Target: human spectrin beta chain, non-erythrocytic 5 (SPTBN5).

Target sequence: TPTMEGSLEFKQHLLPGGRQPSSSSWDSCRGNLQGSSLSLFLDERMAAEKVASIALLDLTGARCERLRGRHGRKHTFSLRLTSGAEILFAAPSEEQAESWWRALGSTAA

Starting nanobody, numbered sequentially along the chain: DVQLVESGGGLVQPGGSLRLSCAASGFIFRAYAVGWFRQAPGKEREFIGGISWHGGTGYYAVSVKGRFTISRDNSKNTLYLQMNSLRPEDTAVYYCAAKVGFSWELPSDYDYWGQGTLVTVSS

Predicted starting complex, target first:
């Protein structure tokens, strides 16, 4: 049973090594947090069938911060991986953003 | 049976243009980030650039930024590389590759690879 799951938007802000991408925009996904791993799927159907995850993120050593509506979205938080990559997430509501932030922060610590 | 098949390579003069295609089959292409690599004789495989599964996030190596454009058509399961202002140092075997996740530059992060197509830039 996952610790947390739900719809998210995400955007790759920094690449591994802290490098800027040449372009970046927001994408939709279905997130599934289980243990120290965050799986992202294209949509709810793919998540339910557990097929073709678009990303599997190891949260060990990661840092998670709440943001104040940056980058064109309101209910945002960031996840900085030990690789130096940074992914921004946006939840459908402030309540869900806080729930994600708390769940990711406790896993990453 | 996963396949990535590059096409469109050939001989081109300096300053010319060439468009490579990479046809994908045997996997859910629209769930993968895709990239292009190249390998010149005697050199390590070099990351050229990549794009996310819907094309909204992209990254290009400094050596090709502004000259090369990567695009994809998920309805045709095809990845493209448009190469403009070609130089002799762009001569290499070009490979397409597919992966999941957010890292781009390491060959070891890529699950599937094509067999390559040769591009020669010469007078």
């Amino acid at each position: 049973t996952p610790t947390m799951e739900g719809s998210l938007e995400f955007k790759q802000h920094l690449l591994p090594g802290g490098r800027q991408p040449s372009s970046s925009s927001w994408d939709s996904c279905r997130g599934n947090l289980q243990g120290s791993s965050l799986s992202l799927f294209l949509d709810e159907r793919m998540a339910a069938e557990k097929v073709a995850s678009i990303a599997l993120l190891d949260l060990t050593g990661a840092r998670c911060e709440r943001l104040r509506g940056r980058h064109g979205r309101k209910h945002t938080f960031s996840l900085r991986l030990t690789s130096g990559a940074e992914i921004l997430f946006a939840a459908p509501s402030e309540e869900q953003a806080e729930s994600w932030w708390r769940a990711l922060g406790s896993t990453a610590a | 049976d996963v396949q990535l098949v590059e096409s469109g390579g050939g001989l081109v003069q300096p300053g010319g243009s060439l468009r490579l295609s990479c046809a994908a089959s045997g996997f859910i292409f629209r769930a993968y980030a895709v990239g292009w690599f190249r390998q010149a004789p005697g050199k390590e495989r070099e990351f050229i650039g990549g794009i996310s599964w819907h094309g909204g996030t992209g990254y290009y190596a400094v050596s090709v930024k502004g000259r090369f454009t990567i695009s994809r058509d998920n309805s045709k399961n095809t990845l493209y590389l448009q190469m403009n202002s070609l130089r002799p140092e762009d001569t290499a075997v070009y490979y397409c590759a597919a992966k999941v996740g957010f890292s781009w530059e390491l060959p070891s992060d890529y699950d599937y690879w094509g067999q390559g197509t040769l591009v020669t830039v010469s007078s």

All structures and outcomes described here were computed, and none was measured.

## Step 1: Arg30Leu

The Arg30Leu variant had far lower predicted affinity than the starting design, which remained the working design. Arg30, in the binder's CDR1, had rested against target Leu42. With leucine there, the binder could not be placed reliably. A hydrophobic side chain might seem a good partner for Leu42, but the result suggested that arginine's reach or charge mattered.

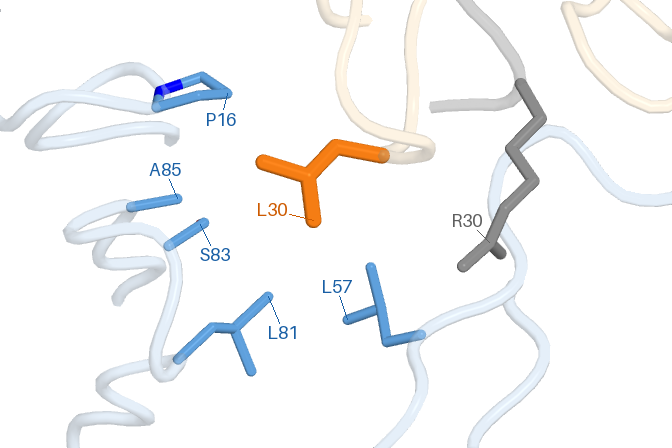
Arg30Leu with the old binder overlaid on the new pose, showing the old side chain in gray, the new one in orange, and target residues including Pro16, Leu57 and Leu81 in blue. These views use one predicted model apiece and draw its polar contacts as dashes; the text goes by what most predictions agree on, which may be fewer bonds.

## Step 2: Thr57Leu

The bottom line on Thr57Leu was much poorer predicted binding, and the change was dropped. Binder Thr57, in CDR2, had lain against target Ser24, while the variant found no dependable binding position. The flanking Gly56 and Gly58 had hydrogen-bonded to the target backbone, so a bulkier residue between them may have disturbed that close pairing.

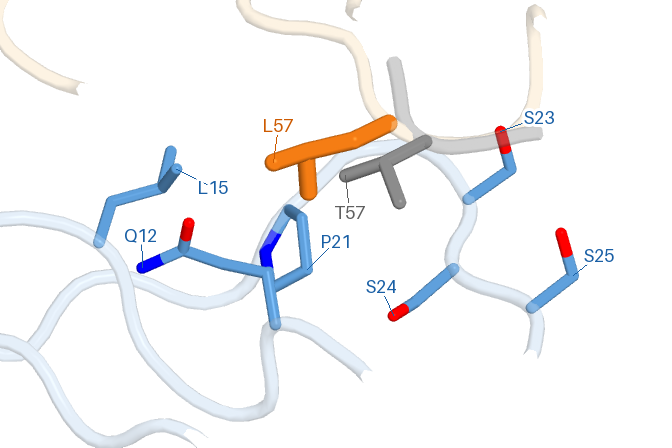
Thr57Leu, with target Gln12, Leu15, Pro21 and Ser23 to Ser25.

## Step 3: Val100Thr

When the binder carried Val100Thr, its predicted affinity rose sharply, and this variant became the working design. Both side chains at this CDR3 position packed against target Ile54. Elsewhere, binder Arg30 gained a salt bridge to target Asp43, while binder Tyr59 lost its hydrogen bond to target Arg19 and binder Trp104 lost its packing against target Leu15. Threonine keeps valine's branched shape but replaces a methyl with a hydroxyl, which may suit a partly exposed site. The local contacts did not explain so large a gain.

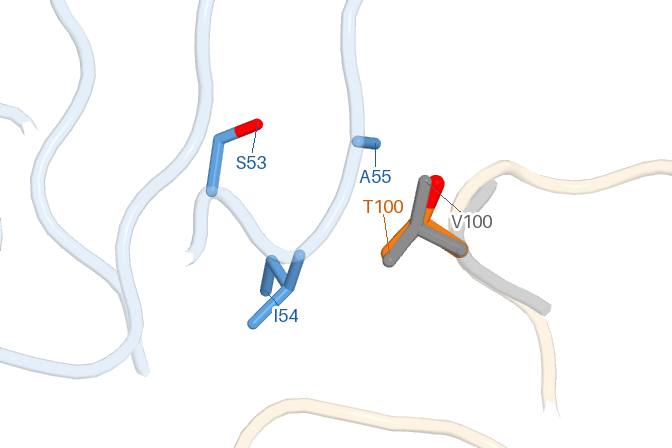
Val100Thr, with target Ser53, Ile54 and Ala55.

## Step 4: Gly101Ala

Once Gly101Ala was introduced, the modelled interaction weakened greatly, so glycine stayed. This CDR3 residue had hydrogen-bonded, backbone to backbone, with target Ile54, and the alanine variant gave no trustworthy complex. The added methyl may have crowded that approach or disfavored a backbone conformation open to glycine.

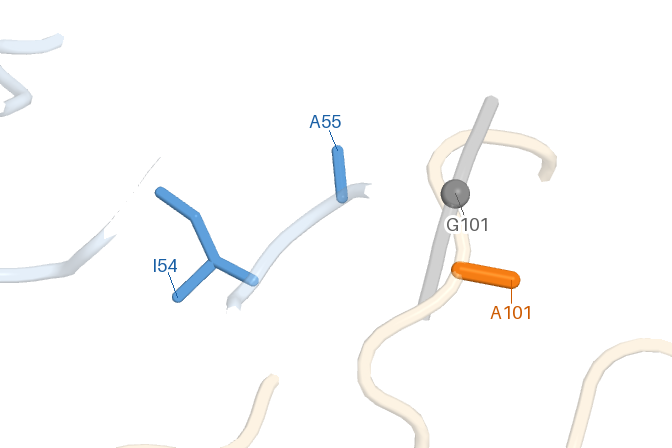
Gly101Ala, with target Ile54 and Ala55.

## Step 5: His54Phe

Predicted affinity for the His54Phe variant was far below that of the working design, and it was set aside. In the working design, CDR2 residue His54 only grazed target Asp27, Ser28 and Leu42. With phenylalanine, the binder's placement became uncertain. A nonpolar ring unable to donate hydrogen bonds was probably a poor match for this largely polar, acidic patch.

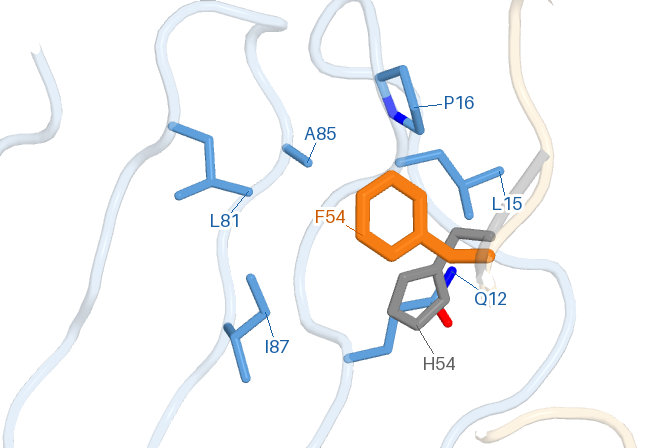
His54Phe with the old binder overlaid on the new pose, shown with target residues including Gln12, Leu15 and Ile87.

## Step 6: His54Gln

For His54Gln, the bottom line was essentially unchanged predicted binding, and the working design kept histidine. Like histidine, glutamine only brushed target Asp27 and Ser28. Binder Ala31 shifted from target Ala52 to Leu42, binder Gly56 gained a backbone hydrogen bond with target Ser24, and binder Tyr60 settled against target Ser22. However, the salt bridges from binder Arg30 and Glu105 to target Asp43 and Arg19, respectively, were lost. A neutral polar residue seemed to be tolerated, with the gains and losses perhaps cancelling.

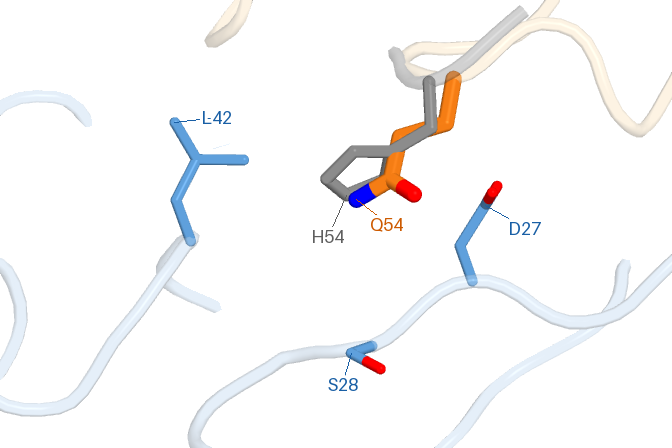
His54Gln, with target Asp27, Ser28 and Leu42.

## Step 7: His54Arg

With His54Arg in the binder, computed affinity rose, and the change joined Thr100 in the working design. Where histidine had hardly reached the surface, arginine lay against target Asp27, formed a salt bridge with it, and hydrogen-bonded to the backbone of target Ser28 and Leu42. Its length and positively charged tip likely supplied what histidine, glutamine and phenylalanine could not.

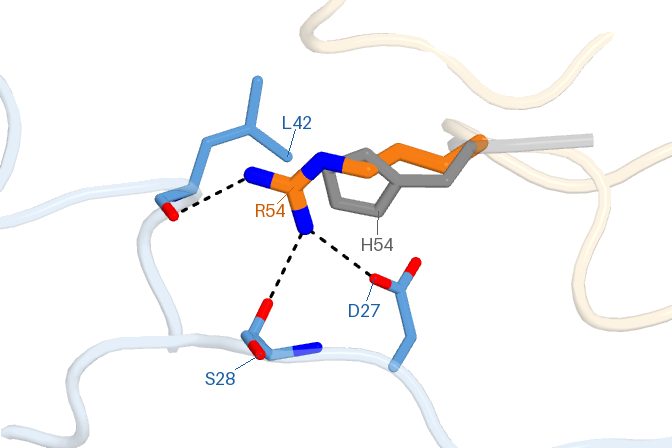
His54Arg, with target Asp27, Ser28 and Leu42.

## Step 8: Arg30Phe/Ala31Gly

After Arg30Phe/Ala31Gly went in, the predicted interaction became much weaker, and neither CDR1 change was kept. Binder Arg30 had packed against target Leu42 and Met46 and paired with Asp43, despite the nearby positive charge of target Arg45. Binder Ala31 had touched target Ala52. No credible binding arrangement emerged for the variant. Phenylalanine cannot form the salt bridge, and glycine removes a methyl while loosening the loop, so either change could have been responsible.

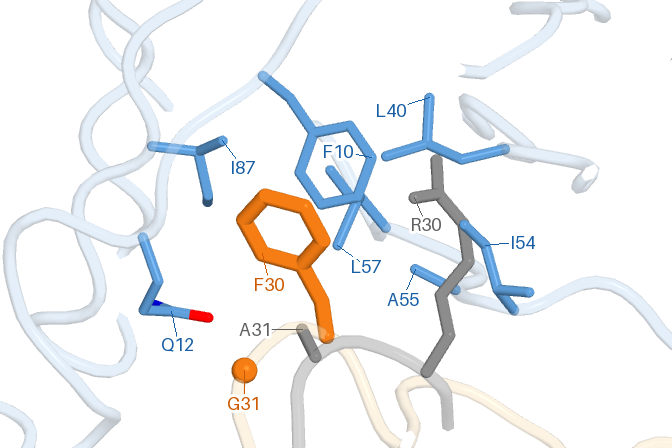
Arg30Phe/Ala31Gly with the old binder overlaid on the new pose, shown with target residues including Phe10, Leu40 and Ile54.

## Step 9: Ala31Thr/Arg54Trp

The Ala31Thr/Arg54Trp variant had much lower computed affinity than the working design and was not carried forward. Binder Ala31 had contacted target Ala52, and binder Arg54 had engaged target Asp27, Ser28 and Leu42. The new complex was too uncertain for contacts to be read. Losing the charge beside Asp27 was a plausible cause, although crowding by the branched threonine could not be excluded.

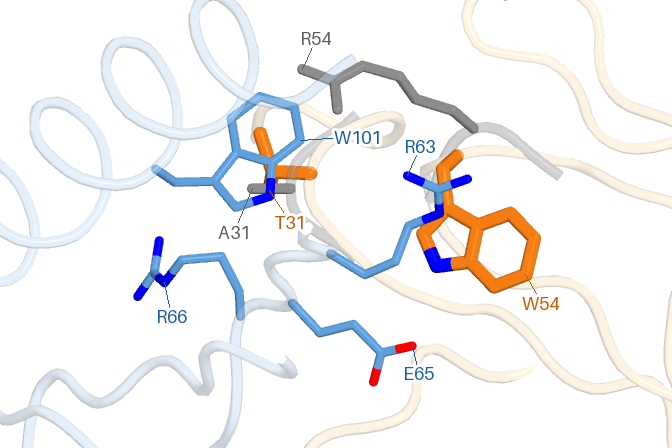
Ala31Thr/Arg54Trp with the old binder overlaid on the new pose, shown with target Arg63, Glu65, Arg66 and Trp101.

## Step 10: Ala31Ser/Gly58Thr

The net result of Ala31Ser/Gly58Thr was improved predicted binding, and both changes entered the working design. Binder Ser31 kept alanine's packing against target Ala52 and added a hydrogen bond to its backbone. In CDR2, Thr58 preserved the backbone pairing with target Ser22 and Ser23, and its side chain hydrogen-bonded to Ser23, which glycine had reached only through its backbone. Binder Tyr60 and Trp104 also regained packing against target Ser22 and Leu15, respectively. Small hydroxyl-bearing residues appeared to add polar contacts without disturbing the fit, but neither change could be credited alone.

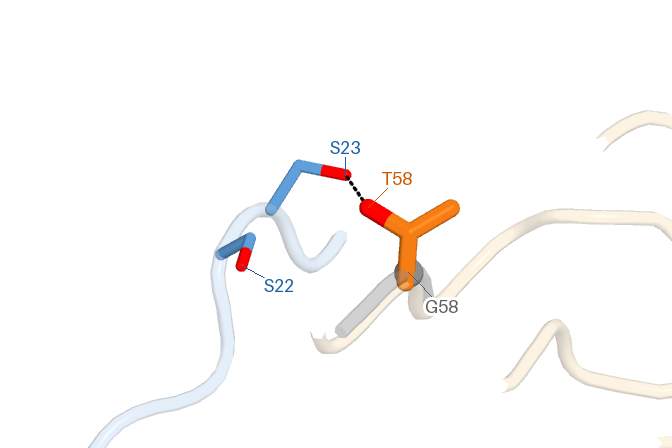
Gly58Thr, with target Ser22 and Ser23.

## Step 11: Thr58Gly/Thr100Ser

When the binder carried Thr58Gly/Thr100Ser, its expected affinity fell steeply, so both threonines stayed. Binder Thr58 had bonded to target Ser22 and Ser23, and binder Thr100 had leaned on target Ile54. The variant could not be positioned with confidence. Serine lacks the methyl that may support packing against Ile54, and glycine has no hydroxyl to offer Ser23. Their separate costs were unresolved.

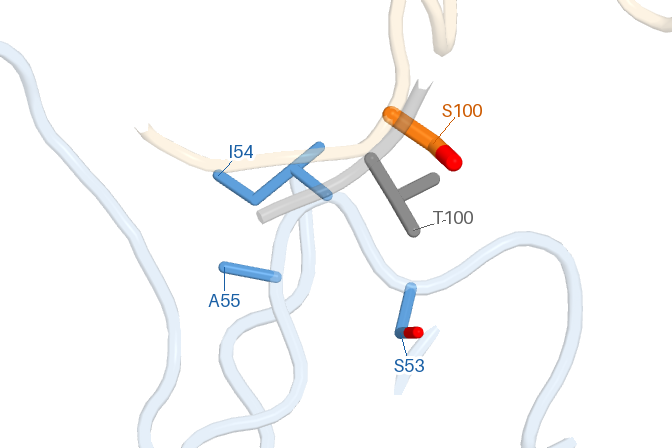
Thr100Ser, with target Ser53, Ile54 and Ala55.

## Step 12: Arg30Tyr/Thr58Gly

Once Arg30Tyr/Thr58Gly was introduced, the modelled interaction weakened severely, and the working design stood. The changes removed the binder's charged partner for target Asp43 and its hydroxyl beside target Ser23, and no reliable interface was obtained. Tyrosine's ring may have been a poor substitute for a flexible, charged chain, though the accompanying change left this uncertain.

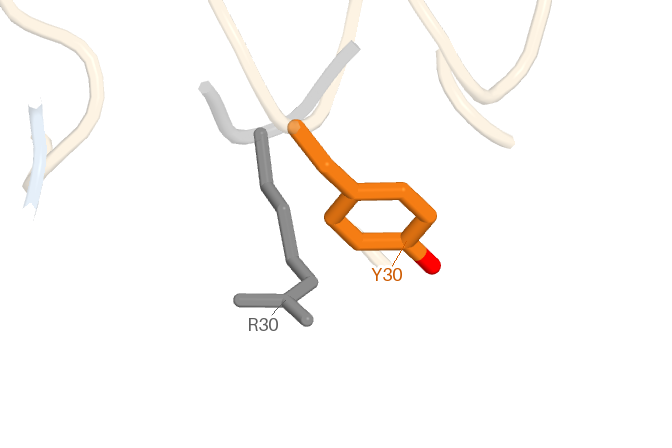
Arg30Tyr, with the old binder overlaid on the new pose.

## Step 13: Thr58Gly/Thr100Leu

The Thr58Gly/Thr100Leu variant came out far below the working design in predicted affinity and was discarded. The binder's threonines had contacted target Ser22, Ser23 and Ile54, whereas their replacements had no well-defined place on the target. Leucine is longer than threonine and branches farther from the backbone, so it may have fitted poorly beside Ile54. Its effect was not isolated from that of the glycine.

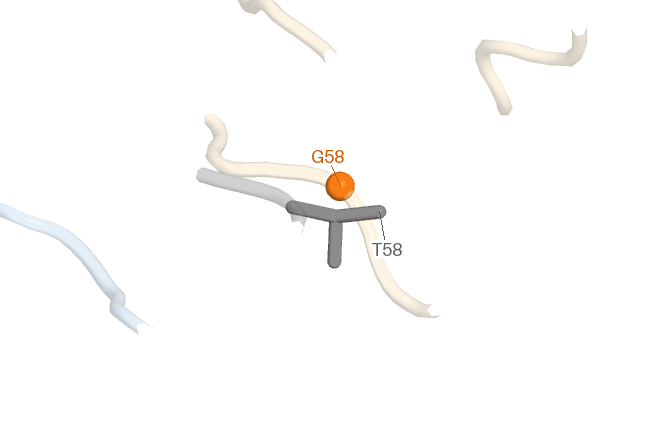
Thr58Gly, with the old binder overlaid on the new pose.

## Step 14: Arg30His/Thr58Gly

The bottom line on Arg30His/Thr58Gly was far poorer predicted binding, and the pair was dropped. Binder Arg30 had spanned target Leu42, Asp43 and Met46, and binder Thr58 had bonded to target Ser22 and Ser23. The variant yielded no convincing complex. Histidine, shorter and mostly neutral, probably could not replace the salt bridge. Gly58 had been tolerated in earlier working designs, which cast suspicion on position 30, but those designs had Ala31, so the comparison was imperfect.

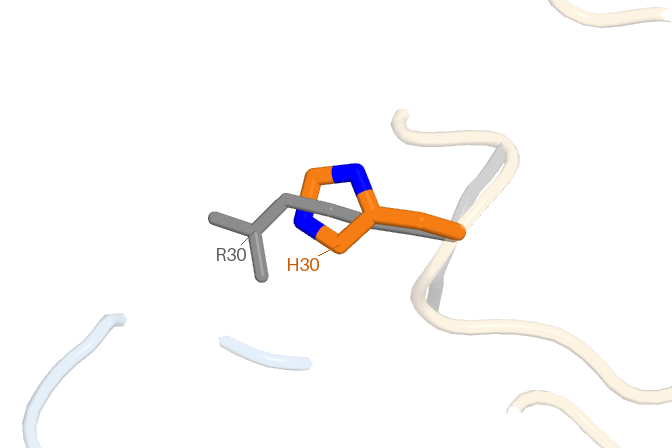
Arg30His, with the old binder overlaid on the new pose.

## The final design and the target's preferences

The best design overall came from step 10. It carried Ala31Ser/His54Arg/Gly58Thr/Val100Thr, had a confidently modelled interface, and ranked far above the start in predicted binding.

Final sequence: DVQLVESGGGLVQPGGSLRLSCAASGFIFRSYAVGWFRQAPGKEREFIGGISWRGGTTYYAVSVKGRFTISRDNSKNTLYLQMNSLRPEDTAVYYCAAKTGFSWELPSDYDYWGQGTLVTVSS

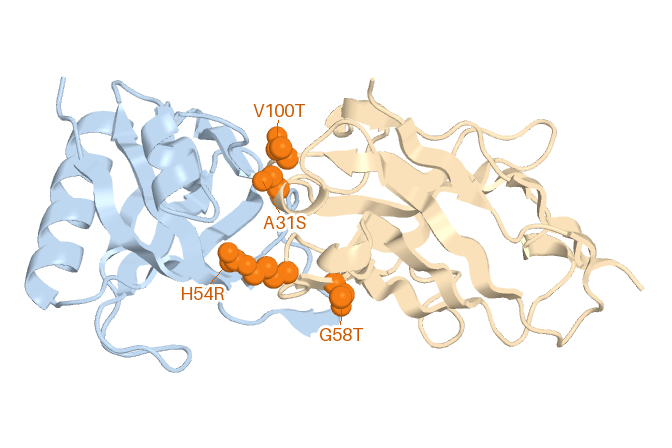
The whole final complex, with the target in pale blue, the binder in pale orange, and the side chains that differ from the start as orange spheres.

The predictions favored long, positively charged side chains facing the target's aspartates: binder Arg30 at Asp43 and binder Arg54 at Asp27. They favored compact, branched threonine at binder position 100, against target Ile54, followed by glycine at 101 for close backbone pairing. Binder Ser31 and Thr58 were favored as a pair, offering hydroxyls to target Ala52 and Ser23, and threonine was preferred to leucine at binder position 57.

Other binder residues carried much of the modelled interface but were never varied. Phe102 sat among target Phe10, Leu40, Ala55, Leu57 and Ile87, and Trp53 covered target Phe10 and Ile54, suggesting that aromatic bulk suited this hydrophobic surface. Binder Gly56 paired with the backbone of target Ser25, Trp104 hydrogen-bonded to target Gln12, and Glu105 formed a salt bridge with target Arg19.

The predictions argued directly against leucine at binder position 30 or 57, phenylalanine at 54 and alanine at 101. Aromatic residues at 30, glycine or threonine at 31, tryptophan at 54, a return to glycine at 58, and serine or leucine at 100 were also disfavored, although each was tested only alongside another change.